# Mutating a minibinder against a Chloroflexota HIT domain-containing protein

The target, a HIT domain-containing protein from Chloroflexota: MISGKVEANFVYQSDEVVAFLSEEQPNPYKVVVAPRKHIETIYDLDDQLAACIFQATVHVARAIRRASNCPGLSLVQANGHAAQQRVRHFHLHLLPRFPHDTALGRVFLRWEGCPAERSELERLAADLHAQLSHQSHSC

The starting minibinder: SREEAVRELEAFVKEIAAKGGPVSKEEIAEFKRRFPDEKKAKEIAGRVLENLLKKAGYKATVASFLKRRLQRFPIEEQFAIVVEVGKALQ

Modelled complex:
């Protein structure tokens, strides 16, 4: 999941946590936050790593809000097959939400059908980097 | 002119949105008659979507991103999406 990602898609990095633009962008600025350590589910997180993940999530969420002016943000994280966890590494999706974006949704909610172009990902990443440079230190 | 074409499609979308219900085969056919050049039709549909989203309070960069994403769909589906957005944003 994290291995092989292009560095340009990463918008936040620490020794413990990464945040990167997903290749699929159902709404623009969708970010994934994940630990570097292989942790499959929420049940395997220790308290310190959980705190690091959520601190990074807050910083990234603020950057998303400033970059996109989104009035909403959905946090989605699945654990186990019954929740349709397909990648066996803990990852938290930050999905920006916009007024009536479900009207776009019959087409846009097919996440696998919404790949962004590399130039678009680079632009989105640059916008988020600019916003994150204005924040205090993270974990 | 392009501006006239955008205004024409906006008016057509508004008329359909006011009726409610799903976009009909007849409305899709009328759209294709009015805008027979598929490349231009996609450009006009994208501009109408962008205008609707901005009116709904979307930041310009977000509206522009979604306009470009619309281009990946068949023109009939682009028109249907624009109408659905028009209905939701009334």

The site spans target loops around Pro28 and from Phe98 to Pro115, flanked by helices bearing Ser68 and Glu120. The binder meets it with loop residues Tyr58 and Lys59, helix 4 (Val62, Phe65, Arg68, Arg69, Arg72) and helix 5 (Ile81, Val85, Leu89).

Every structure here, and every gain, loss or tie, is computed rather than measured. Each candidate is made from the best design so far, called the reference, and compared with it. Mutated residues always belong to the binder.

## Candidate 1: Tyr58Glu, Phe65His, Glu84Tyr

This candidate has glutamate in place of Tyr58, histidine in place of Phe65 and tyrosine in place of Glu84. Of the two designs, the reference is the better predicted binder. There, Tyr58 rests on target Phe98 and Pro99, Phe65 covers target Pro28 and Leu124, and Glu84 has no steady partner. The candidate cannot be placed reliably, perhaps because polar side chains suit those hydrophobic patches poorly.

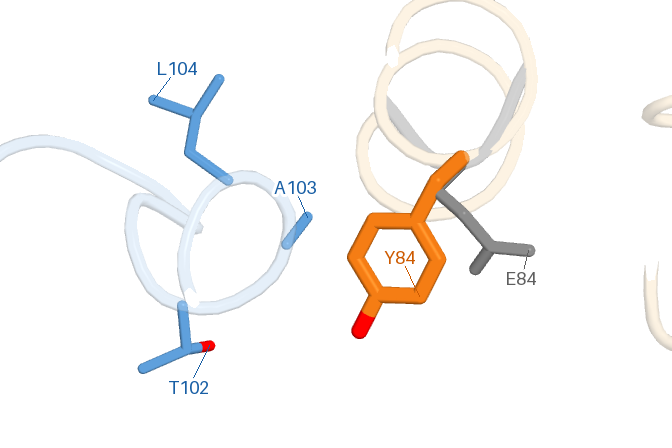
Tyrosine in place of Glu84, overlaid on the reference pose near target Thr102, Ala103 and Leu104, with the old side chain gray, the new orange and target residues blue. Dashes in these pictures mark polar contacts in a single prediction; the discussion ignores those that don't recur across predictions.

## Candidate 2: Val62Pro, Leu66Phe

Given proline in place of Val62 and phenylalanine in place of Leu66, the binder is expected to bind worse. Val62 nestles against target Pro28, Ser68 and Phe98, while Leu66 grazes target Leu104 and Phe108. No dependable arrangement emerges. Proline may distort helix 4, though the bulkier phenylalanine could also contribute.

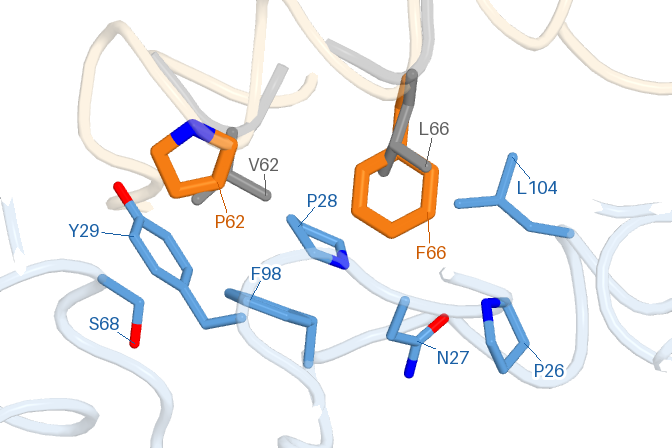
Proline in place of Val62 and phenylalanine in place of Leu66, near target Pro28, Ser68, Phe98 and Leu104.

## Candidate 3: Tyr58Gln, Ile81Val

The candidate with glutamine in place of Tyr58 and valine in place of Ile81 is predicted to associate less readily than the reference. Its placement is uncertain. It gives up the ring lying on target Phe98 and Pro99 and shortens the side chain touching target Val107, so reduced hydrophobic packing is a plausible cause.

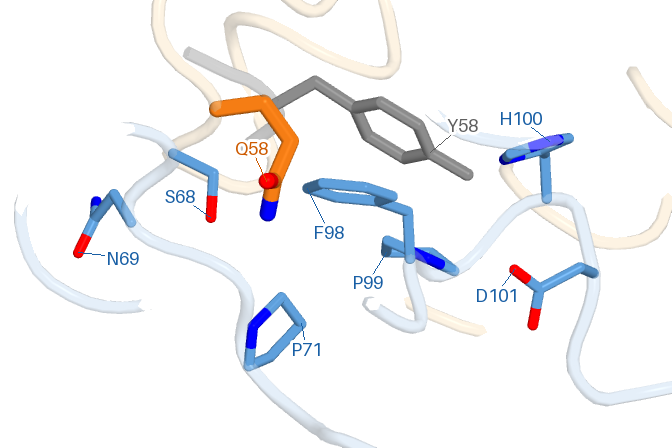
Glutamine in place of Tyr58, near target Phe98, Pro99 and His100.

## Candidate 4: Tyr58Phe, Phe73Ser

With phenylalanine in place of Tyr58 and serine in place of Phe73 engineered in, the binder is a far tighter predicted partner. Position 58 loses its hydrogen bond to the target's Pro99 backbone but keeps its packing and also reaches target Phe108. The binder shifts: Leu66 settles on target Val107, and Arg69 leaves target Phe108 to bond with the Val107 backbone and lie against Arg110.

Loop position 73 has no steady contact either way. A less polar ring at 58 may suit this patch, but the mutations are not tested separately. Both carry forward in the new reference.

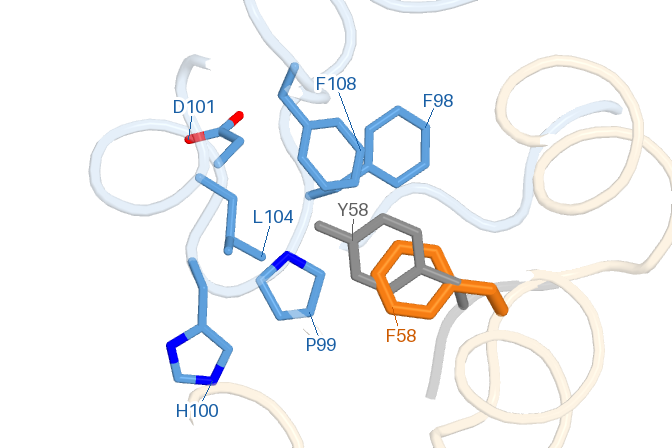
Phenylalanine in place of Tyr58, near target Phe98, Pro99 and Phe108.

## Candidate 5: Arg2Phe, Ser24Thr, Ser73Phe

With phenylalanine in place of Arg2, threonine in place of Ser24 and phenylalanine in place of Ser73, the modelled grip is far worse. Positions 2, in helix 1, and 24, in a loop, stay off the interface. Phe73 now leans on target Arg110 while Arg69 loses that contact, hinting at competition. Glu77 reaches target Arg106, but Arg68 no longer packs against target Glu120.

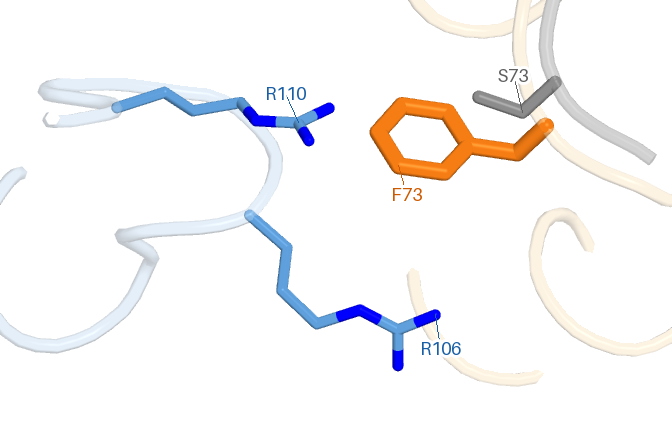
Phenylalanine in place of Ser73, near target Arg106 and Arg110.

## Candidate 6: Ala5Gly, Ser73Phe

Between the reference and a candidate with glycine in place of Ala5 and phenylalanine in place of Ser73, neither is clearly the better predicted binder. Position 5, in helix 1, is off the interface, and Phe73 only brushes target Arg106. Arg69 gains packing against target Val107 while Arg68 loses it against target Glu120, possibly an even trade. The reference stays.

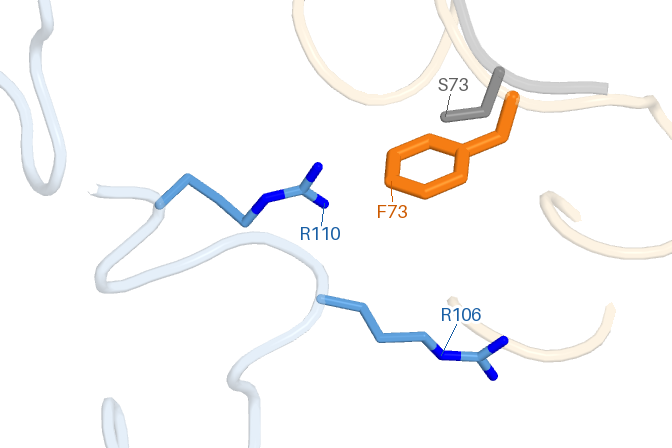
Phenylalanine in place of Ser73, with target Arg106 and Arg110.

## Candidate 7: Arg2Phe, Ser73Phe

If the binder receives phenylalanine in place of both Arg2 and Ser73, it is expected to bind far worse. Neither original residue steadily touches the target, and the new complex is unresolved, so contacts do not explain the loss.

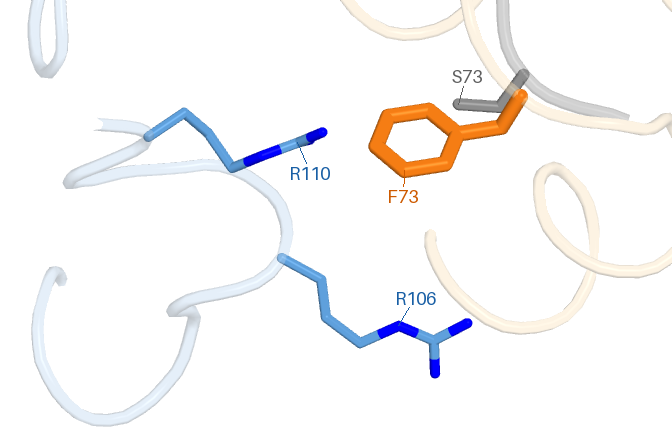
Phenylalanine in place of Ser73, overlaid on the reference pose near target Arg106 and Arg110.

## Candidate 8: Ala5Gly, Ser24Thr

Carrying glycine in place of Ala5 and threonine in place of Ser24, the binder is predicted to associate far less readily. Both positions lie outside the interface, and no trustworthy binding geometry appears. Glycine can weaken a helix, but candidate 6 tolerates it, so the cause remains open.

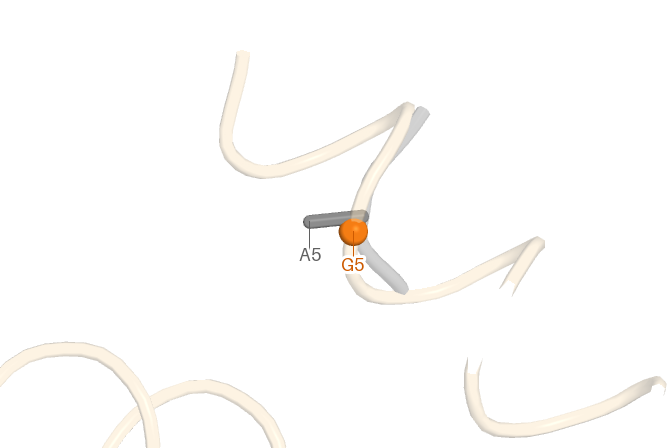
Glycine in place of Ala5, overlaid on the reference pose, with no target residue close enough to draw.

## Candidate 9: Val62Phe, Arg68Glu, Arg72Asp

Building in phenylalanine in place of Val62, glutamate in place of Arg68 and aspartate in place of Arg72 gives a far looser predicted partner. In the reference, Val62 fits among target Pro28, Tyr29, Ser68 and Phe98, Arg68 forms a salt bridge with target Glu120, and Arg72 skims target Glu117. The candidate finds no clear seat. Crowding at 62 and repulsion from the target's glutamates are both plausible.

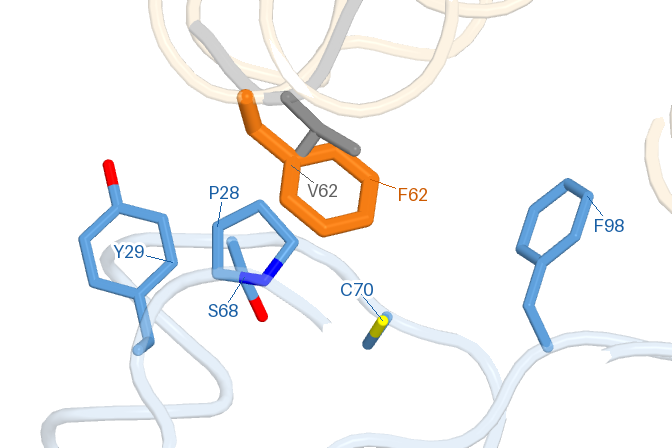
Phenylalanine in place of Val62, near target Pro28, Tyr29, Ser68 and Phe98.

## Candidate 10: Lys59Pro, Phe79Leu, Val85Ala

With proline in place of Lys59, leucine in place of Phe79 and alanine in place of Val85, the computed grip is far worse. Lys59 hydrogen-bonds to the backbone of target Arg66 and Ala67, Val85 touches target Leu104, and Phe79 has no steady target contact. The new contacts cannot be read. Proline's inability to donate hydrogen bonds is one possible cause.

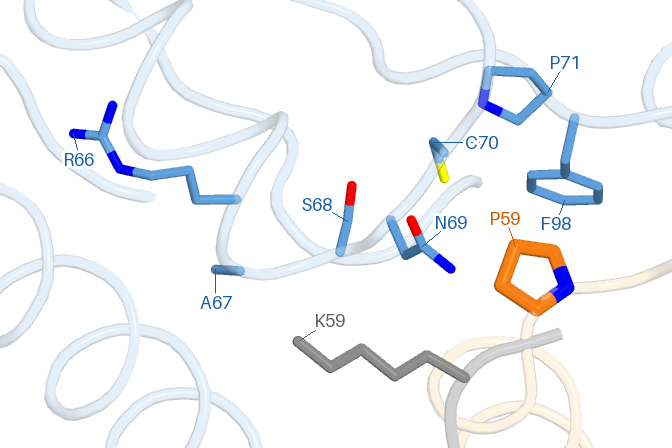
Proline in place of Lys59, near target Arg66, Ala67, Ser68 and Asn69.

## Candidate 11: Leu66Met, Arg68Lys, Ala80Trp

Against a candidate with methionine in place of Leu66, lysine in place of Arg68 and tryptophan in place of Ala80, the reference is by far the better predicted binder. The first two mutations keep the general chemistry but may disturb packing on target Val107 and Phe108 and the bridge to target Glu120. Tryptophan adds bulk where alanine just reaches target Arg106. No reliable complex distinguishes these explanations.

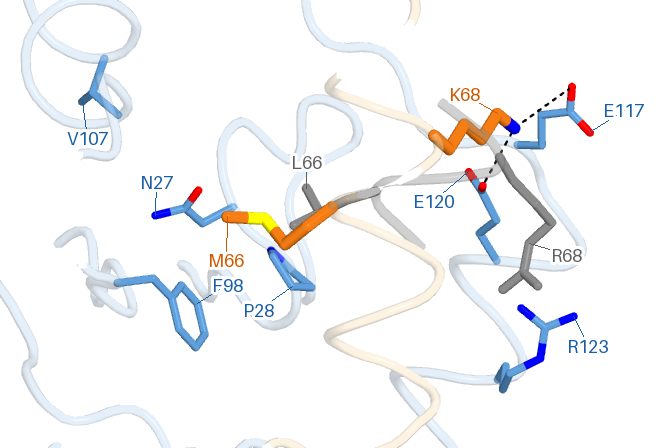
Methionine in place of Leu66 and lysine in place of Arg68, near target Val107, Glu120 and Arg123.

## Candidate 12: Glu27Asp, Ser73Phe

Given aspartate in place of Glu27 and phenylalanine in place of Ser73, the binder is expected to bind far worse. Position 27, in helix 2, stays off the interface, and Phe73 makes only glancing contact with target Arg106. The contacts do not account for so large a drop.

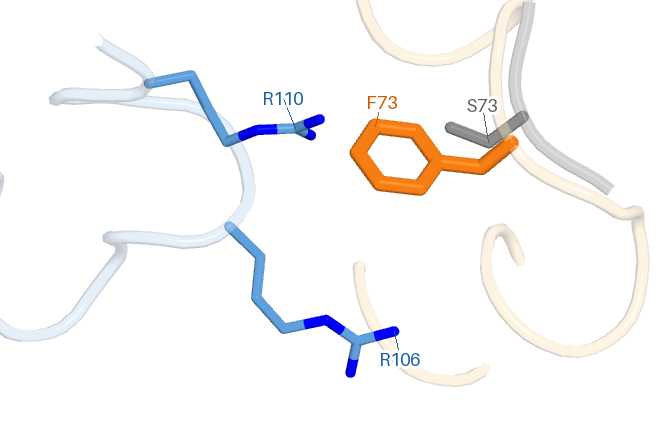
Phenylalanine in place of Ser73, beside target Arg106 and Arg110.

## Candidate 13: Thr61Ile, Arg72Thr

The candidate with isoleucine in place of Thr61 and threonine in place of Arg72 is predicted to associate far less readily. In helix 4, position 61 trades a hydrogen bond to target Tyr29 for packing on target Arg123 and Leu124, and position 72 loses its light touch around target Pro115.

The binder shifts. Lys59 gains a salt bridge to target Asp127 but loses its bond to the target's Arg66 backbone, and Phe58 leaves target Pro99 and Phe108. The new contacts apparently do not repay those lost.

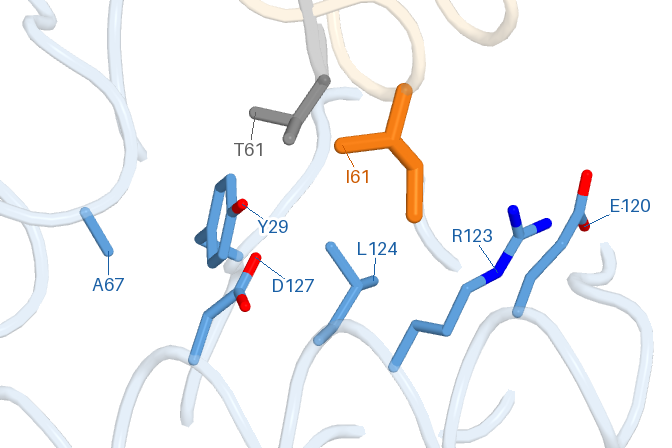
Isoleucine in place of Thr61, near target Tyr29, Arg123, Leu124 and Asp127.

## Candidate 14: Leu70Ile, Leu89Met

Introducing isoleucine in place of Leu70 and methionine in place of Leu89 makes a far looser modelled partner. The leucines rest on target Val107 and His100, respectively, and the candidate has no well-defined placement. Both replacements remain hydrophobic, so shape may matter, or isoleucine's weaker preference for helices.

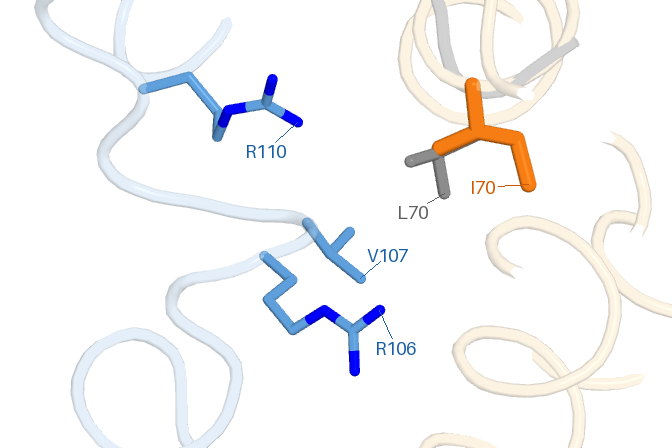
Isoleucine in place of Leu70, overlaid on the reference pose near target Arg106, Val107 and Arg110.

## Candidate 15: Glu27Asp, Ser73Phe, Val85Ala

With aspartate in place of Glu27, phenylalanine in place of Ser73 and alanine in place of Val85, the predicted grip is better. Asp27 stays off the interface, Phe73 grazes target Arg106 and Val107, and position 85 eases off target Leu104. Meanwhile Arg69 and Ile81 gain packing on target Val107, and Phe65 on target Gln25.

Only Ala85 separates this design from candidate 12, so it earns the credit in this background. A smaller side chain may let helix 5 seat better, although it does not rescue candidate 10. All three mutations carry forward in the new reference.

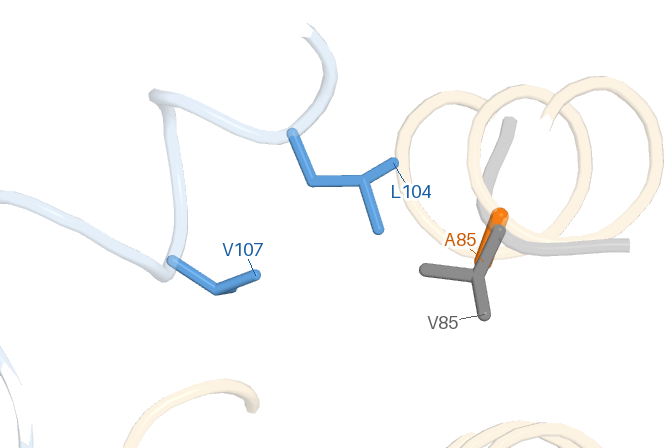
Alanine in place of Val85, near target Leu104 and Val107.

## Candidate 16: Ala5Gly, Phe58Tyr, Ala88Glu

This candidate has glycine in place of Ala5, tyrosine in place of Phe58 and glutamate in place of Ala88. Of the two designs, the reference is much the better predicted binder. Tyrosine returns a hydroxyl to the ring beside target Phe108, and glutamate puts size and charge where Ala88 tucks against target His100 and Leu104. Either could interfere, but the candidate's geometry is too uncertain to tell.

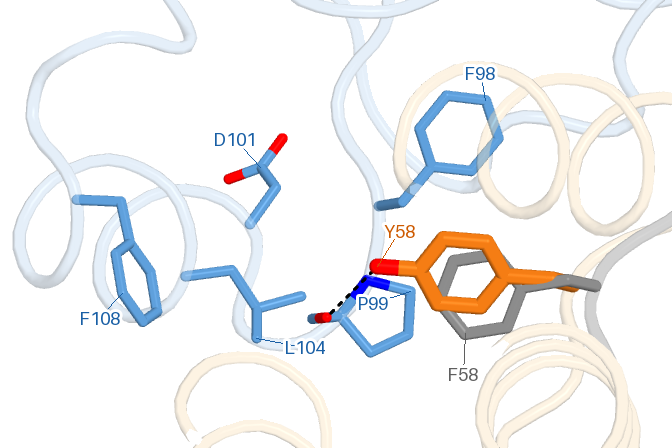
Tyrosine in place of Phe58, near target Phe98, Pro99 and Phe108.

## Candidate 17: Arg69Ala, Phe73His, Ile81Val

If given alanine in place of Arg69, histidine in place of Phe73 and valine in place of Ile81, the binder is expected to bind far worse. Arg69 hydrogen-bonds to the backbone of target Gln25, Pro26 and Val107, which alanine's side chain cannot do. Ile81 lies on target Arg106 and Val107, which Phe73 merely brushes. No convincing complex forms, plausibly through lost bonding and thinner packing.

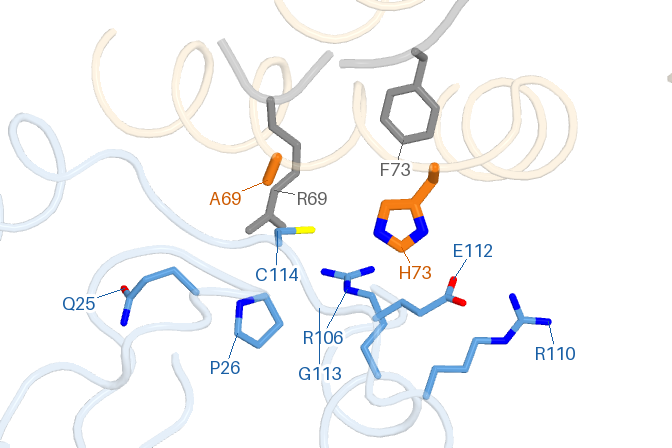
Alanine in place of Arg69 and histidine in place of Phe73, near target Gln25, Pro26, Arg106 and Arg110.

## Candidate 18: Lys59Phe, Ala85Leu, Leu89Glu

Bearing phenylalanine in place of Lys59, leucine in place of Ala85 and glutamate in place of Leu89, the binder is predicted to associate far less readily. Its position is unsettled. It may forfeit the bonds to target Arg66 and Ala67, crowd target Leu104, or suffer from a charge where Leu89 covers target His100 and Leu104.

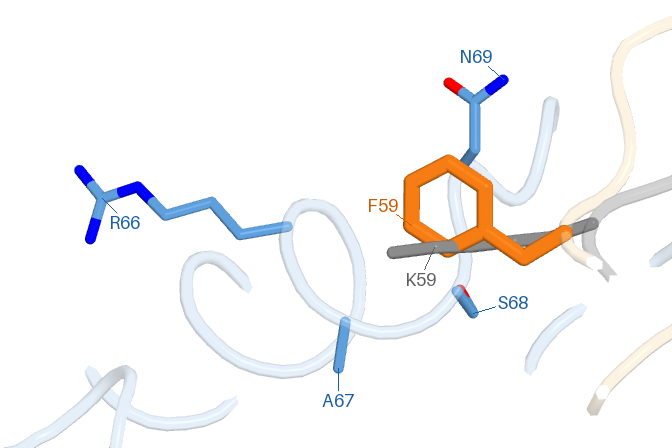
Phenylalanine in place of Lys59, near target Arg66, Ala67, Ser68 and Asn69.

## Candidate 19: Phe58Gln, Phe65His, Ala88Gln

Engineering in glutamine in place of Phe58, histidine in place of Phe65 and glutamine in place of Ala88 yields a far looser predicted partner. The original residues cover the target around Phe98, Pro28 and Leu104, respectively. No credible docking emerges, and as in candidate 1, polar groups on hydrophobic patches are a likely liability.

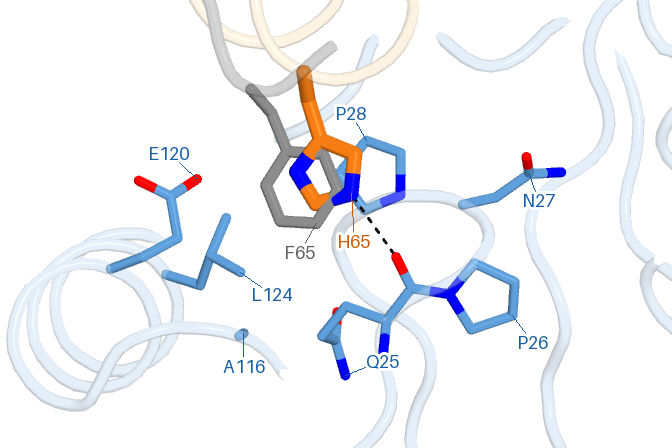
Histidine in place of Phe65, near target Gln25, Pro28, Glu120 and Leu124.

## The final design and what the target wants

Candidate 15 is the best overall and is predicted to bind far better than the start. It has aspartate in place of Glu27, phenylalanine in place of Tyr58 and alanine in place of Val85, with position 73 back to phenylalanine.

Its sequence: SREEAVRELEAFVKEIAAKGGPVSKEDIAEFKRRFPDEKKAKEIAGRVLENLLKKAGFKATVASFLKRRLQRFPIEEQFAIVVEAGKALQ

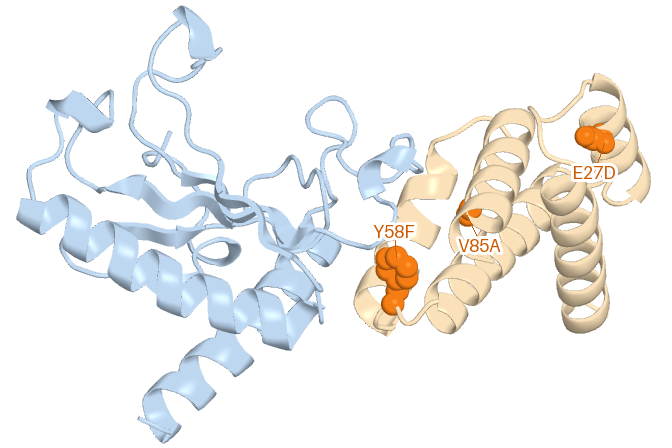
The final complex, with the target pale blue, the binder pale orange and side chains that differ from the start as orange spheres.

The predictions favor a closely fitted hydrophobic face, although most positions are tested only in combination. Phe58 supplies a nonpolar ring for target Phe98, Pro99 and Phe108, while compact Val62 and aromatic Phe65 flank target Pro28. Aliphatic Leu66 and Ile81 cover target Val107, and small Ala85 and Ala88 sit with Leu89 around target Leu104. The case for a small residue at 85 is the most direct.

The favored design also has specific polar anchors. Long, basic Lys59, Arg69 and Arg72 bond to the target's backbone, Thr61 bonds to target Tyr29, Arg68 pairs with target Glu120, and Glu77 and Glu84 pair with target Arg106.

The predictions disfavor combinations that put polar residues at 58 or 65, proline or phenylalanine at 59 or 62, acids at 68 and 72, or long polar side chains at 88 or 89. Even conservative or distant mutations can accompany large computed losses, so none should be assumed neutral.